Researcher: Let's start with the target's surface. What does the binder cover?

Modeller: The target is the hypervirulence associated protein TUDOR domain-containing protein, from bacteria. The covered surface mixes two characters. One part is largely greasy, with I35, V40 and V61 beside T38, and W14 in a loop nearby. The other is polar and acidic, with D36 and G37 in one loop, D56 and D57 in another, and Q55 and Q59 alongside.

Researcher: Here are the two chains, numbered sequentially from the first residue shown, so the binder's numbers are not a standard antibody scheme.
Target: MKDFSTNTEVRWNWGEGHATGYIREKFTDRVVRDIDGTEVVRDADEENPAYLVEQDDGQEVLKSASELEKAET
Starting binder, a nanobody: QVQLVESGGGLVQAGGSLRLSCGASGTSFSFNRMGWYRQASGKQRELVASISRGGTPNYADSVKGRFTISRDNAKNTVYLQMNSLKPEDTAVYYCKANYYTSDGGDPYWGQGTQVTVSS

In silico complex, binder last:
């Protein structure tokens, strides 16, 4: 299963291209986070953890490991 | 569905001012962080300014003190007041907003508005 260390740059598919950000936190249980006033939920476990990812403008997102890839270089 | 529309671009003399606006069409969607990027010909798109839902701004060093970002959450609109414009500010300016669904939020982009600063 995919596992990413803190501060690894990752990407995920969005629209016709990709979005990117940096790994900030890992969760191995169901996570509920208030992100900039929005409650966001991810079901996570040890085999498919969830990650808090921060984009270059400071926007945070919750993504499952299965949605992410390590960004090139 | 969600469409971001920029307005306010154009041609301006160096030292002048422009005010950009960006809003979502026909919806009560509540965005998280909103902001502005720009892309000059032959360069990568770069962050200019962003603002949290609560109104906390963040600026690129090259625009601090000259540009002011603000938002009106009731209208889902973000603004960029650009003062003391320089030729190096010439670029296509893109609005960005994040909208959350059950997927944890992804960015939406506008089509861009051209800003040209003549010397």
């Amino acid at each position: 299963m995919k596992d990413f260390s803190t501060n690894t740059e990752v990407r995920w598919n969005w629209g016709e291209g990709h979005a990117t950000g940096y790994i900030r936190e890992k969760f191995t249980d169901r996570v509920v986070r208030d992100i900039d006033g929005t409650e966001v939920v991810r079901d996570a476990d040890e085999e498919n953890p969830a990650y808090l990812v921060e984009q270059d403008d400071g926007q945070e997102v919750l993504k499952s490991a299965s949605e992410l890839e390590k960004a090139e270089t | 569905q969600v469409q971001l529309v920029e307005s306010g671009g154009g041609l301006v003399q160096a030292g002048g001012s422009l005010r950009l606006s960006c809003g979502a069409s026909g919806t009560s969607f509540s965005f998280n962080r909103m902001g502005w990027y720009r892309q000059a010909s032959g360069k990568q798109r770069e962050l200019v300014a962003s603002i949290s839902r609560g109104g906390t701004p963040n600026y690129a060093d090259s625009v601090k003190g000259r540009f002011t970002i603000s938002r009106d959450n009731a209208k889902n609109t973000v603004y960029l007041q650009m003062n003391s414009l320089k030729p190096e500010d010439t670029a296509v300016y893109y609005c960005k907003a994040n909208y959350y669904t059950s997927d944890g939020g992804d960015p939406y982009w506008g089509q861009g508005t051209q800003v040209t600063v003549s010397s």

Modeller: Everything we say about structure or binding comes from computational prediction; nothing here has been measured. Each round edits the best design so far, and only an edit predicted to improve binding is carried forward.

Researcher: First round: Y100F, in CDR3. What does Y100 do?

Modeller: Y100 packs against the target's I35, T38, V40 and V61. The edit is predicted to improve binding, so F100 is carried forward. F100 keeps I35, T38 and V40 and trades V61 for Q59. Losing a polar hydroxyl probably suits this mostly greasy patch.

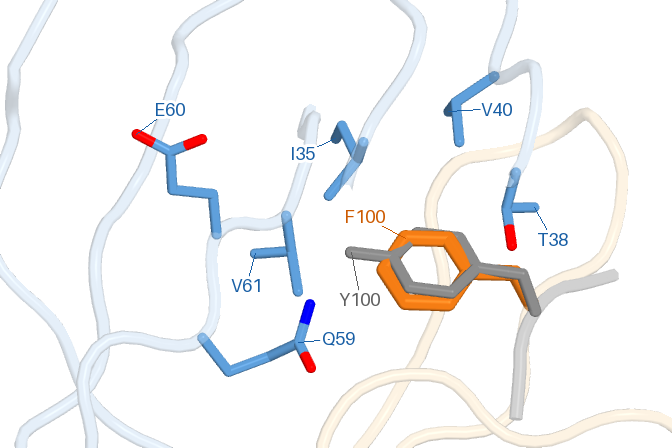
Close-up of Y100F, with the old side chain in gray, the new one in orange and the target's I35, T38, V40, Q59, E60 and V61 in blue. Dashes in these pictures mark polar contacts in a single prediction; some don't hold up in repeat predictions, and the text doesn't count them.

Researcher: Next, S52D in CDR2?

Modeller: S52 only just reaches the target's D36. The edit is predicted to impair binding, and S52 stays. D52 sets a second negative charge close to D36, and repulsion is the likely problem. The binder's D103 does gain a salt bridge with the target's K63, but N32 loses its hydrogen bond to T38.

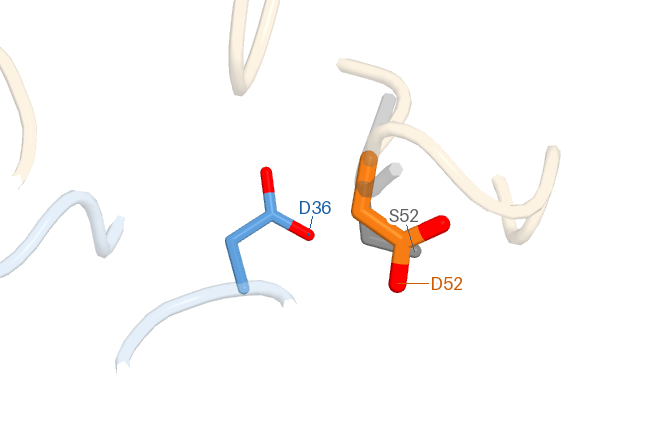
Close-up of S52D beside the target's D36.

Researcher: Now three edits at once: R53M/G104N/P107A.

Modeller: R53, in CDR2, hydrogen-bonds to the target's D36, G37 and T38. In CDR3, G104 lies at the edge of the contact, and P107 packs against W14 and A19. Together the edits are predicted to impair binding severely, and all are dropped. The prediction settles on no reliable placement, so there are no new contacts to read. Methionine can't replace arginine's charge, which may contribute, but the three edits can't be separated.

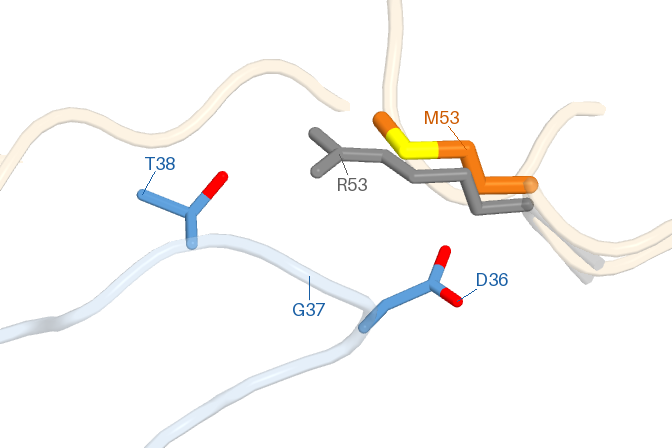
Close-up of R53M beside the target's D36, G37 and T38.

Researcher: What about F100Y/S102A/P107A, which returns tyrosine to position 100?

Modeller: F100 packs on I35, T38, V40 and Q59 of the target, S102 grazes V40 and V41, and P107 covers W14 and A19. This round too is predicted to impair binding by a wide margin, and the best design so far is unchanged. Again the complex has no trustworthy pose. The returning hydroxyl may be unwelcome in the greasy patch, though the blame is shared three ways.

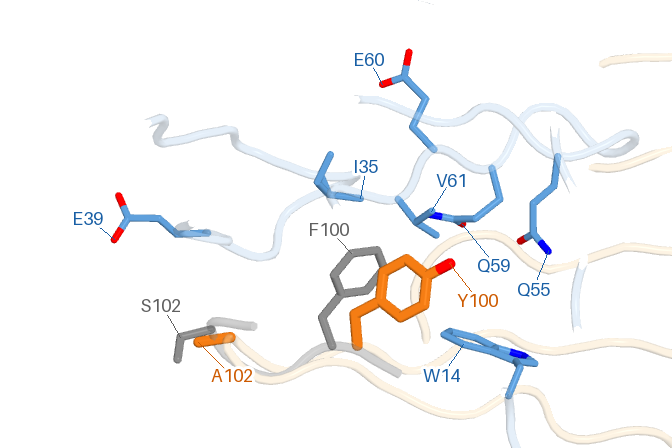
Close-up of F100Y and S102A, with the target's W14, I35, E39, Q55, Q59, E60 and V61.

Researcher: N58D, back in CDR2?

Modeller: The binder's N58 has no steady contact with the target. Even so, the edit is predicted to impair binding, and N58 is kept. D58 makes no steady contact either, while N32 loses its hydrogen bond to T38 and R53 loses one to G37. An added negative charge near an acidic surface is a plausible cause.

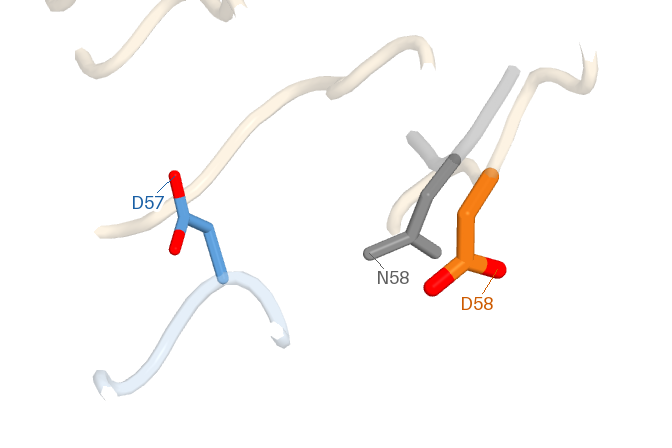
Close-up of N58D, with the target's D57.

Researcher: Then S102A/P107I.

Modeller: S102 barely meets V40 and V41, and P107 packs on W14 and A19. The pair is predicted to impair binding, so neither edit is kept. I107 still packs on W14 but leaves A19, and A102 gains a backbone hydrogen bond to R42. Elsewhere, R53 loses its bond to T38 and D106 loses one to W12. Those losses may outweigh the gain, but the contacts don't say which edit matters more.

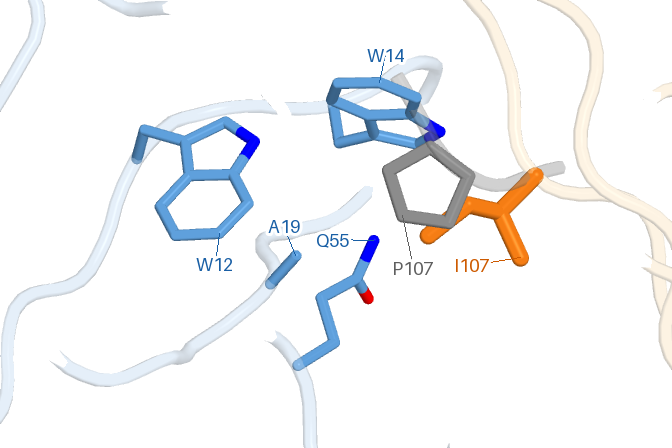
Close-up of P107I, with the target's W12, W14, A19 and Q55.

Researcher: R53W/N98Y/P107K?

Modeller: R53 holds D36, G37 and T38 through hydrogen bonds, N98 packs on Q59, and P107 sits on W14 and A19. The prediction is for much weaker binding, and nothing is carried forward. No dependable pose emerges. Tryptophan lacks arginine's positive charge beside D36, which may hurt, but no single edit can be held responsible.

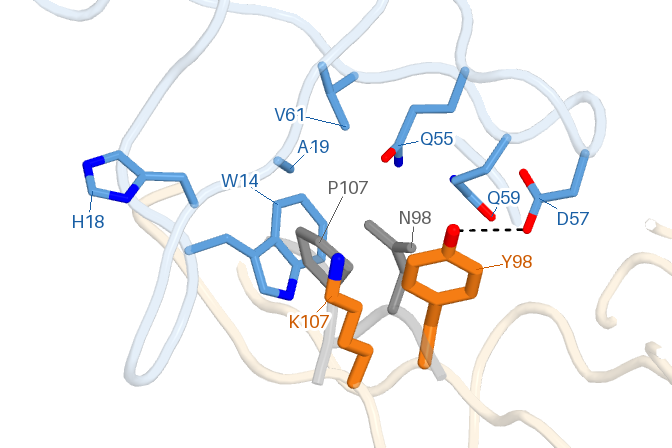
Close-up of N98Y and P107K, with the target's W14, H18, A19, Q55, D57, Q59 and V61.

Researcher: Now F100L/S102A/P107I. Two of those edits have appeared together before.

Modeller: The old contacts are the same: F100 on I35, T38, V40 and Q59, S102 near V40 and V41, P107 on W14 and A19. This time the set is predicted to improve binding, and all three edits join the best design so far. L100 holds I35, T38 and V40, A102 pairs with V41 through the backbone, I107 packs on W14, and N98 gains a hydrogen bond to D57. The same pair without F100L is predicted to impair binding, so leucine makes the difference in this company. Its smaller greasy side chain may simply fit better there.

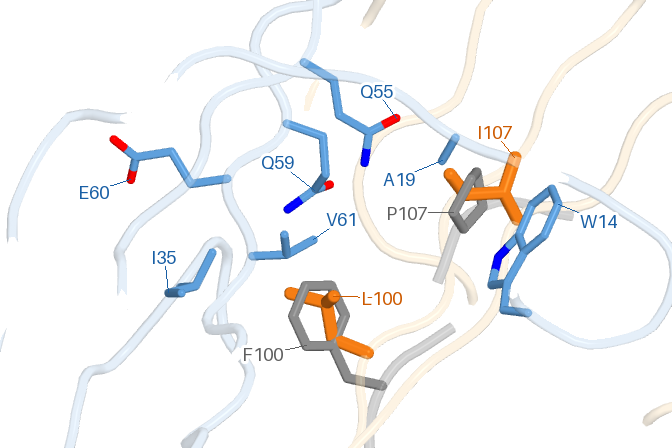
Close-up of F100L and P107I, with the target's W14, A19, I35, Q55, Q59, E60 and V61.

Researcher: S50N/R53N/D106T?

Modeller: The S50 side chain hydrogen-bonds to the backbone of the target's D57, R53 bonds to D36 and G37, and D106 just brushes W14. Binding is predicted to be badly impaired, so all three old residues stay. The pose is too uncertain to yield contacts. Losing arginine's charge and reach is again a candidate cause, not an isolated one.

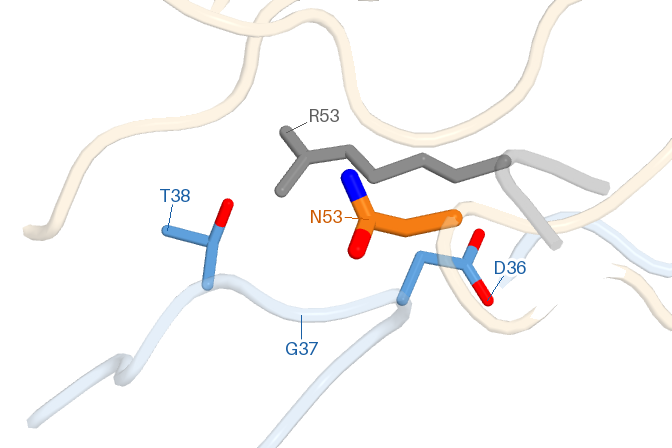
Close-up of R53N beside the target's D36, G37 and T38.

Researcher: And S50F/R53Q/L100Y?

Modeller: S50 bonds to the backbone of D57, R53 to D36 and G37, and L100 packs on I35, T38 and V40. The trio is predicted to impair binding heavily, and is dropped. There is no reliable pose here either. Phenylalanine can't make serine's side-chain hydrogen bond, which may be one part of the trouble.

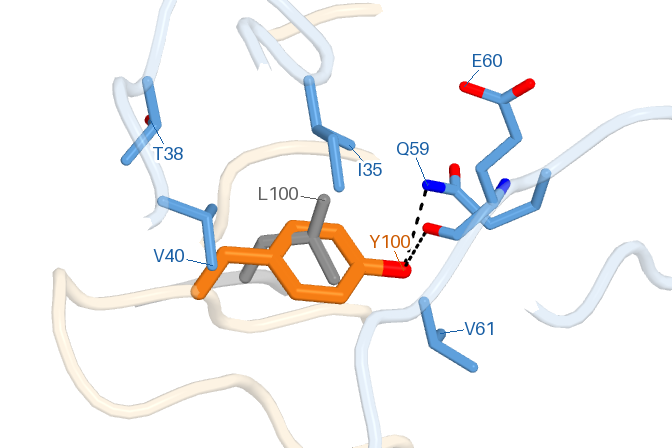
Close-up of L100Y, with the target's I35, T38, V40, Q59, E60 and V61.

Researcher: P57T, in the binder's CDR2?

Modeller: The binder's P57 has no steady contact with the target. Predicted binding is essentially unchanged, so the best design so far stands. T57 makes no steady contact either, which fits the flat result, although R53 gains a hydrogen bond to the backbone of D36.

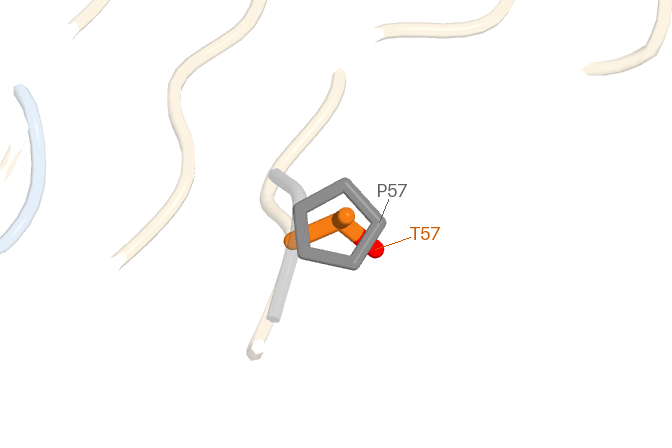
Close-up of P57T, with no target residue near enough to be drawn.

Researcher: N98Q/D106Y?

Modeller: N98 hydrogen-bonds to both Q55 and D57 and packs on Q59, while D106 only skims W14. The pair is predicted to impair binding strongly, and both edits are dropped. Q98 keeps Q55 and Q59 but loses D57, and Y106 moves onto G15. The lost bond to D57 may matter, but Y106 could share the blame.

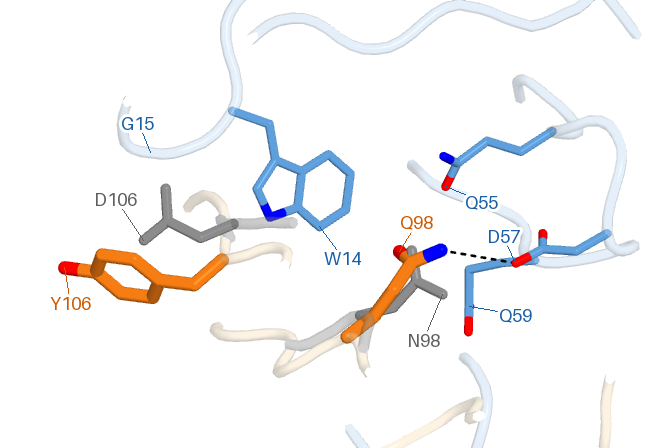
Close-up of N98Q and D106Y, with the target's W14, G15, Q55, D57 and Q59.

Researcher: N98W alone, then.

Modeller: The starting point is the same: N98 bonds to Q55 and D57 and packs on Q59. By itself, tryptophan is predicted to impair binding by a large margin, and N98 stays. W98 keeps the bond to D57 and packs on Q55, Q59 and V61, so it covers more surface yet no longer hydrogen-bonds to Q55. That loss, or sheer bulk, may be the cost.

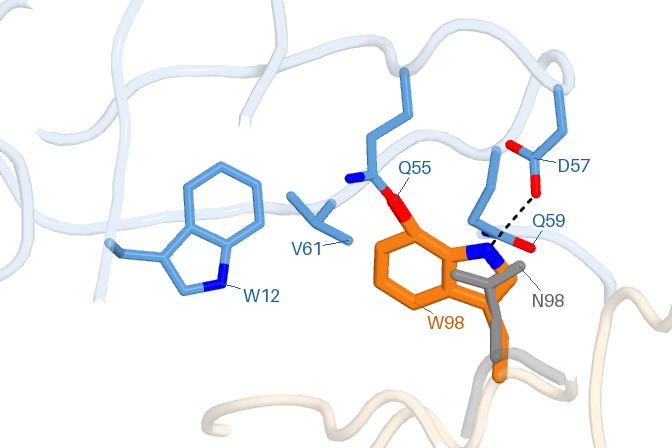
Close-up of N98W, with the target's W12, Q55, D57, Q59 and V61.

Researcher: And N98L?

Modeller: It replaces the same two hydrogen bonds and the packing on Q59. Leucine is also predicted to impair binding greatly, and is not kept. L98 packs on W14 and Q59, but its side chain cannot hydrogen-bond, so Q55 and D57 both go unanswered. That is the likely reason.

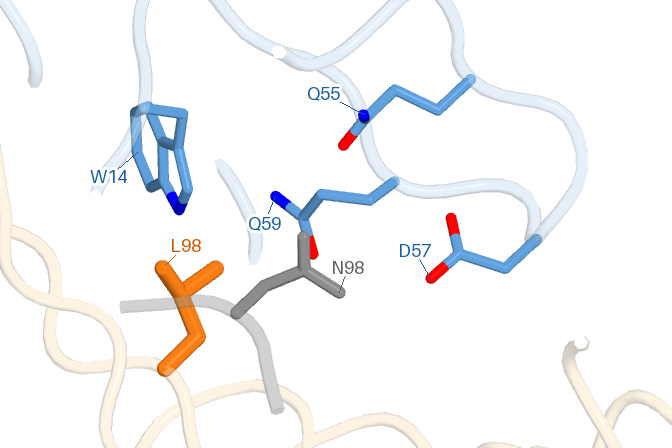
Close-up of N98L, with the target's W14, Q55, D57 and Q59.

Researcher: D106M?

Modeller: D106 has only a marginal contact with W14. The edit leaves predicted binding about where it was, so D106 remains. M106 packs properly on W14, and S50 now packs on D57. The contacts don't explain why this brings no gain.

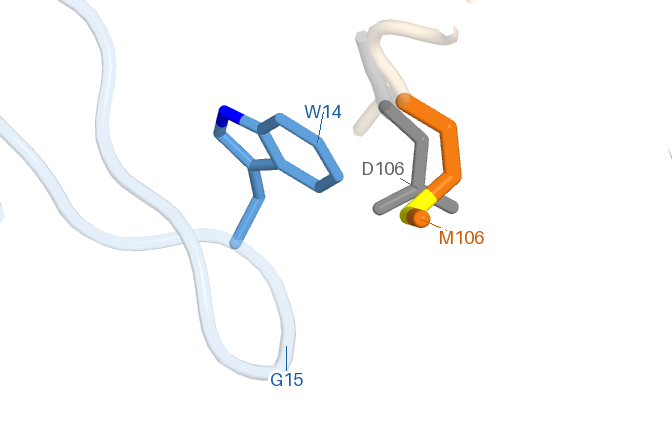
Close-up of D106M, with the target's W14 and G15.

Researcher: G104K/D106N?

Modeller: G104 is at the fringe near R42, and D106 near W14. The pair is predicted to improve binding, and both edits are carried forward. N106 packs on W14, K104 has no steady contact, and both S50 and K96 now pack on D57. A less negative binder may suit an acidic target, but D106M also removes a charge without any gain, so that can't be the whole story. The two edits remain unseparated.

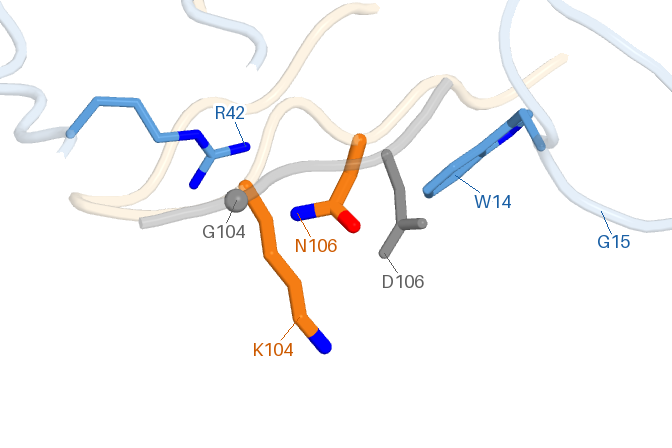
Close-up of D106N and G104K, with the target's W14, G15 and R42.

Researcher: N32E/G54Y/I107Y?

Modeller: N32, in CDR1, hydrogen-bonds to T38 and to the backbone of D36. G54 just touches D36, and I107 packs on W14 and bonds to it through the backbone. The set is predicted to impair binding severely, and is dropped. No pose is firm enough to interpret. E32 would bring a negative charge towards D36, a plausible fault among three changes.

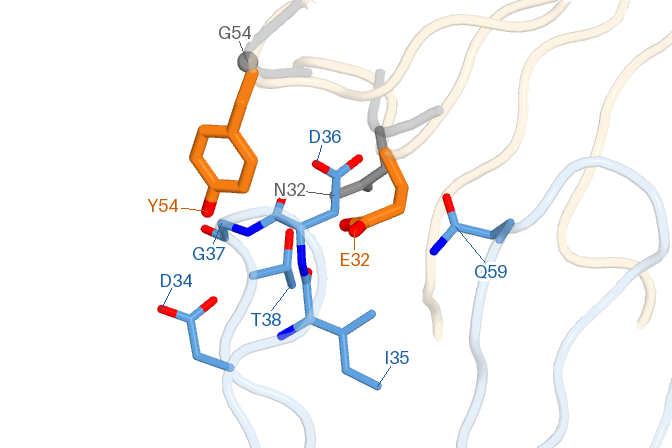
Close-up of N32E and G54Y laid onto the earlier design's pose, with the target's D34, I35, D36, G37, T38 and Q59.

Researcher: S52T/L100Y?

Modeller: S52 lightly touches D36, and L100 packs on I35, T38, V40 and Q59. Binding is predicted to be much impaired, and both old residues stay. T52 touches D36 as lightly as before. Y100 gains W14 and V61 and new hydrogen bonds to T38 and L62, but R53 loses G37, A102 loses V41 and I107 loses its backbone bond to W14. The new contacts may not repay those losses, though S52T could contribute.

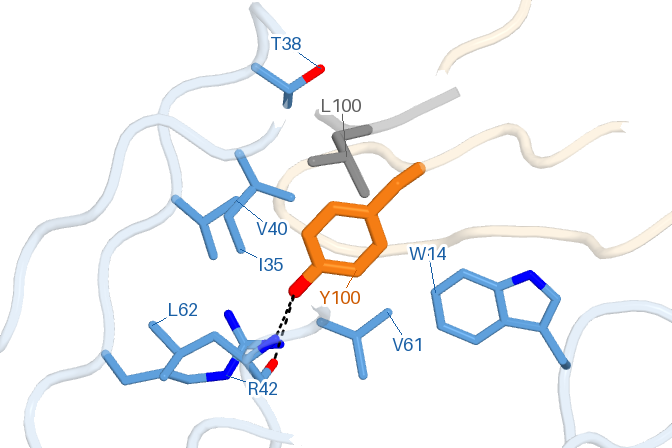
Close-up of L100Y, with the target's W14, I35, T38, V40, R42, V61 and L62.

Researcher: Which design stands at the end?

Modeller: The one from the G104K/D106N round. It differs from the start by Y100L, S102A, G104K, D106N and P107I, and is predicted to bind far better than the start.
Best design: QVQLVESGGGLVQAGGSLRLSCGASGTSFSFNRMGWYRQASGKQRELVASISRGGTPNYADSVKGRFTISRDNAKNTVYLQMNSLKPEDTAVYYCKANYLTADKGNIYWGQGTQVTVSS

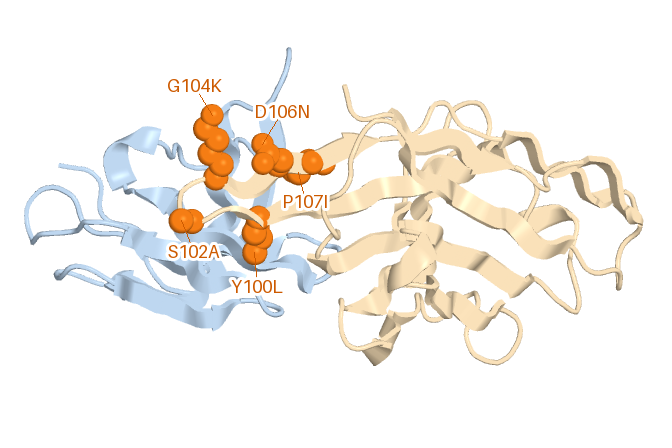
The whole complex, with the target in pale blue, the binder in pale orange and the side chains that differ from the start as orange spheres.

Researcher: So what does this target want from a binder?

Modeller: The predictions favor a greasy side chain without a hydroxyl at position 100, over I35, T38 and V40. Phenylalanine beats tyrosine there in a clean comparison, and leucine beats phenylalanine once A102 and I107 are present. Position 98 wants asparagine, which reaches both Q55 and D57; glutamine, tryptophan and leucine each lose at least one of those bonds, though glutamine was tried only alongside D106Y.

Around the acidic loops, R33 and K96 engage D57, and R53 holds D36 and G37. R33 and K96 were never varied, and R53 was replaced only in groups, so keeping them is a sensible inference rather than a tested rule. The same caution covers the small polar residues N32 and S50. Avoid adding acids at 52 or 58, where single edits to aspartate are predicted to hurt.

Near W14, I107 works alongside L100, and position 106 accepts asparagine or methionine. Above all, more contact is not automatically better: W98 and Y100 both touch more of the target and are still predicted to bind worse.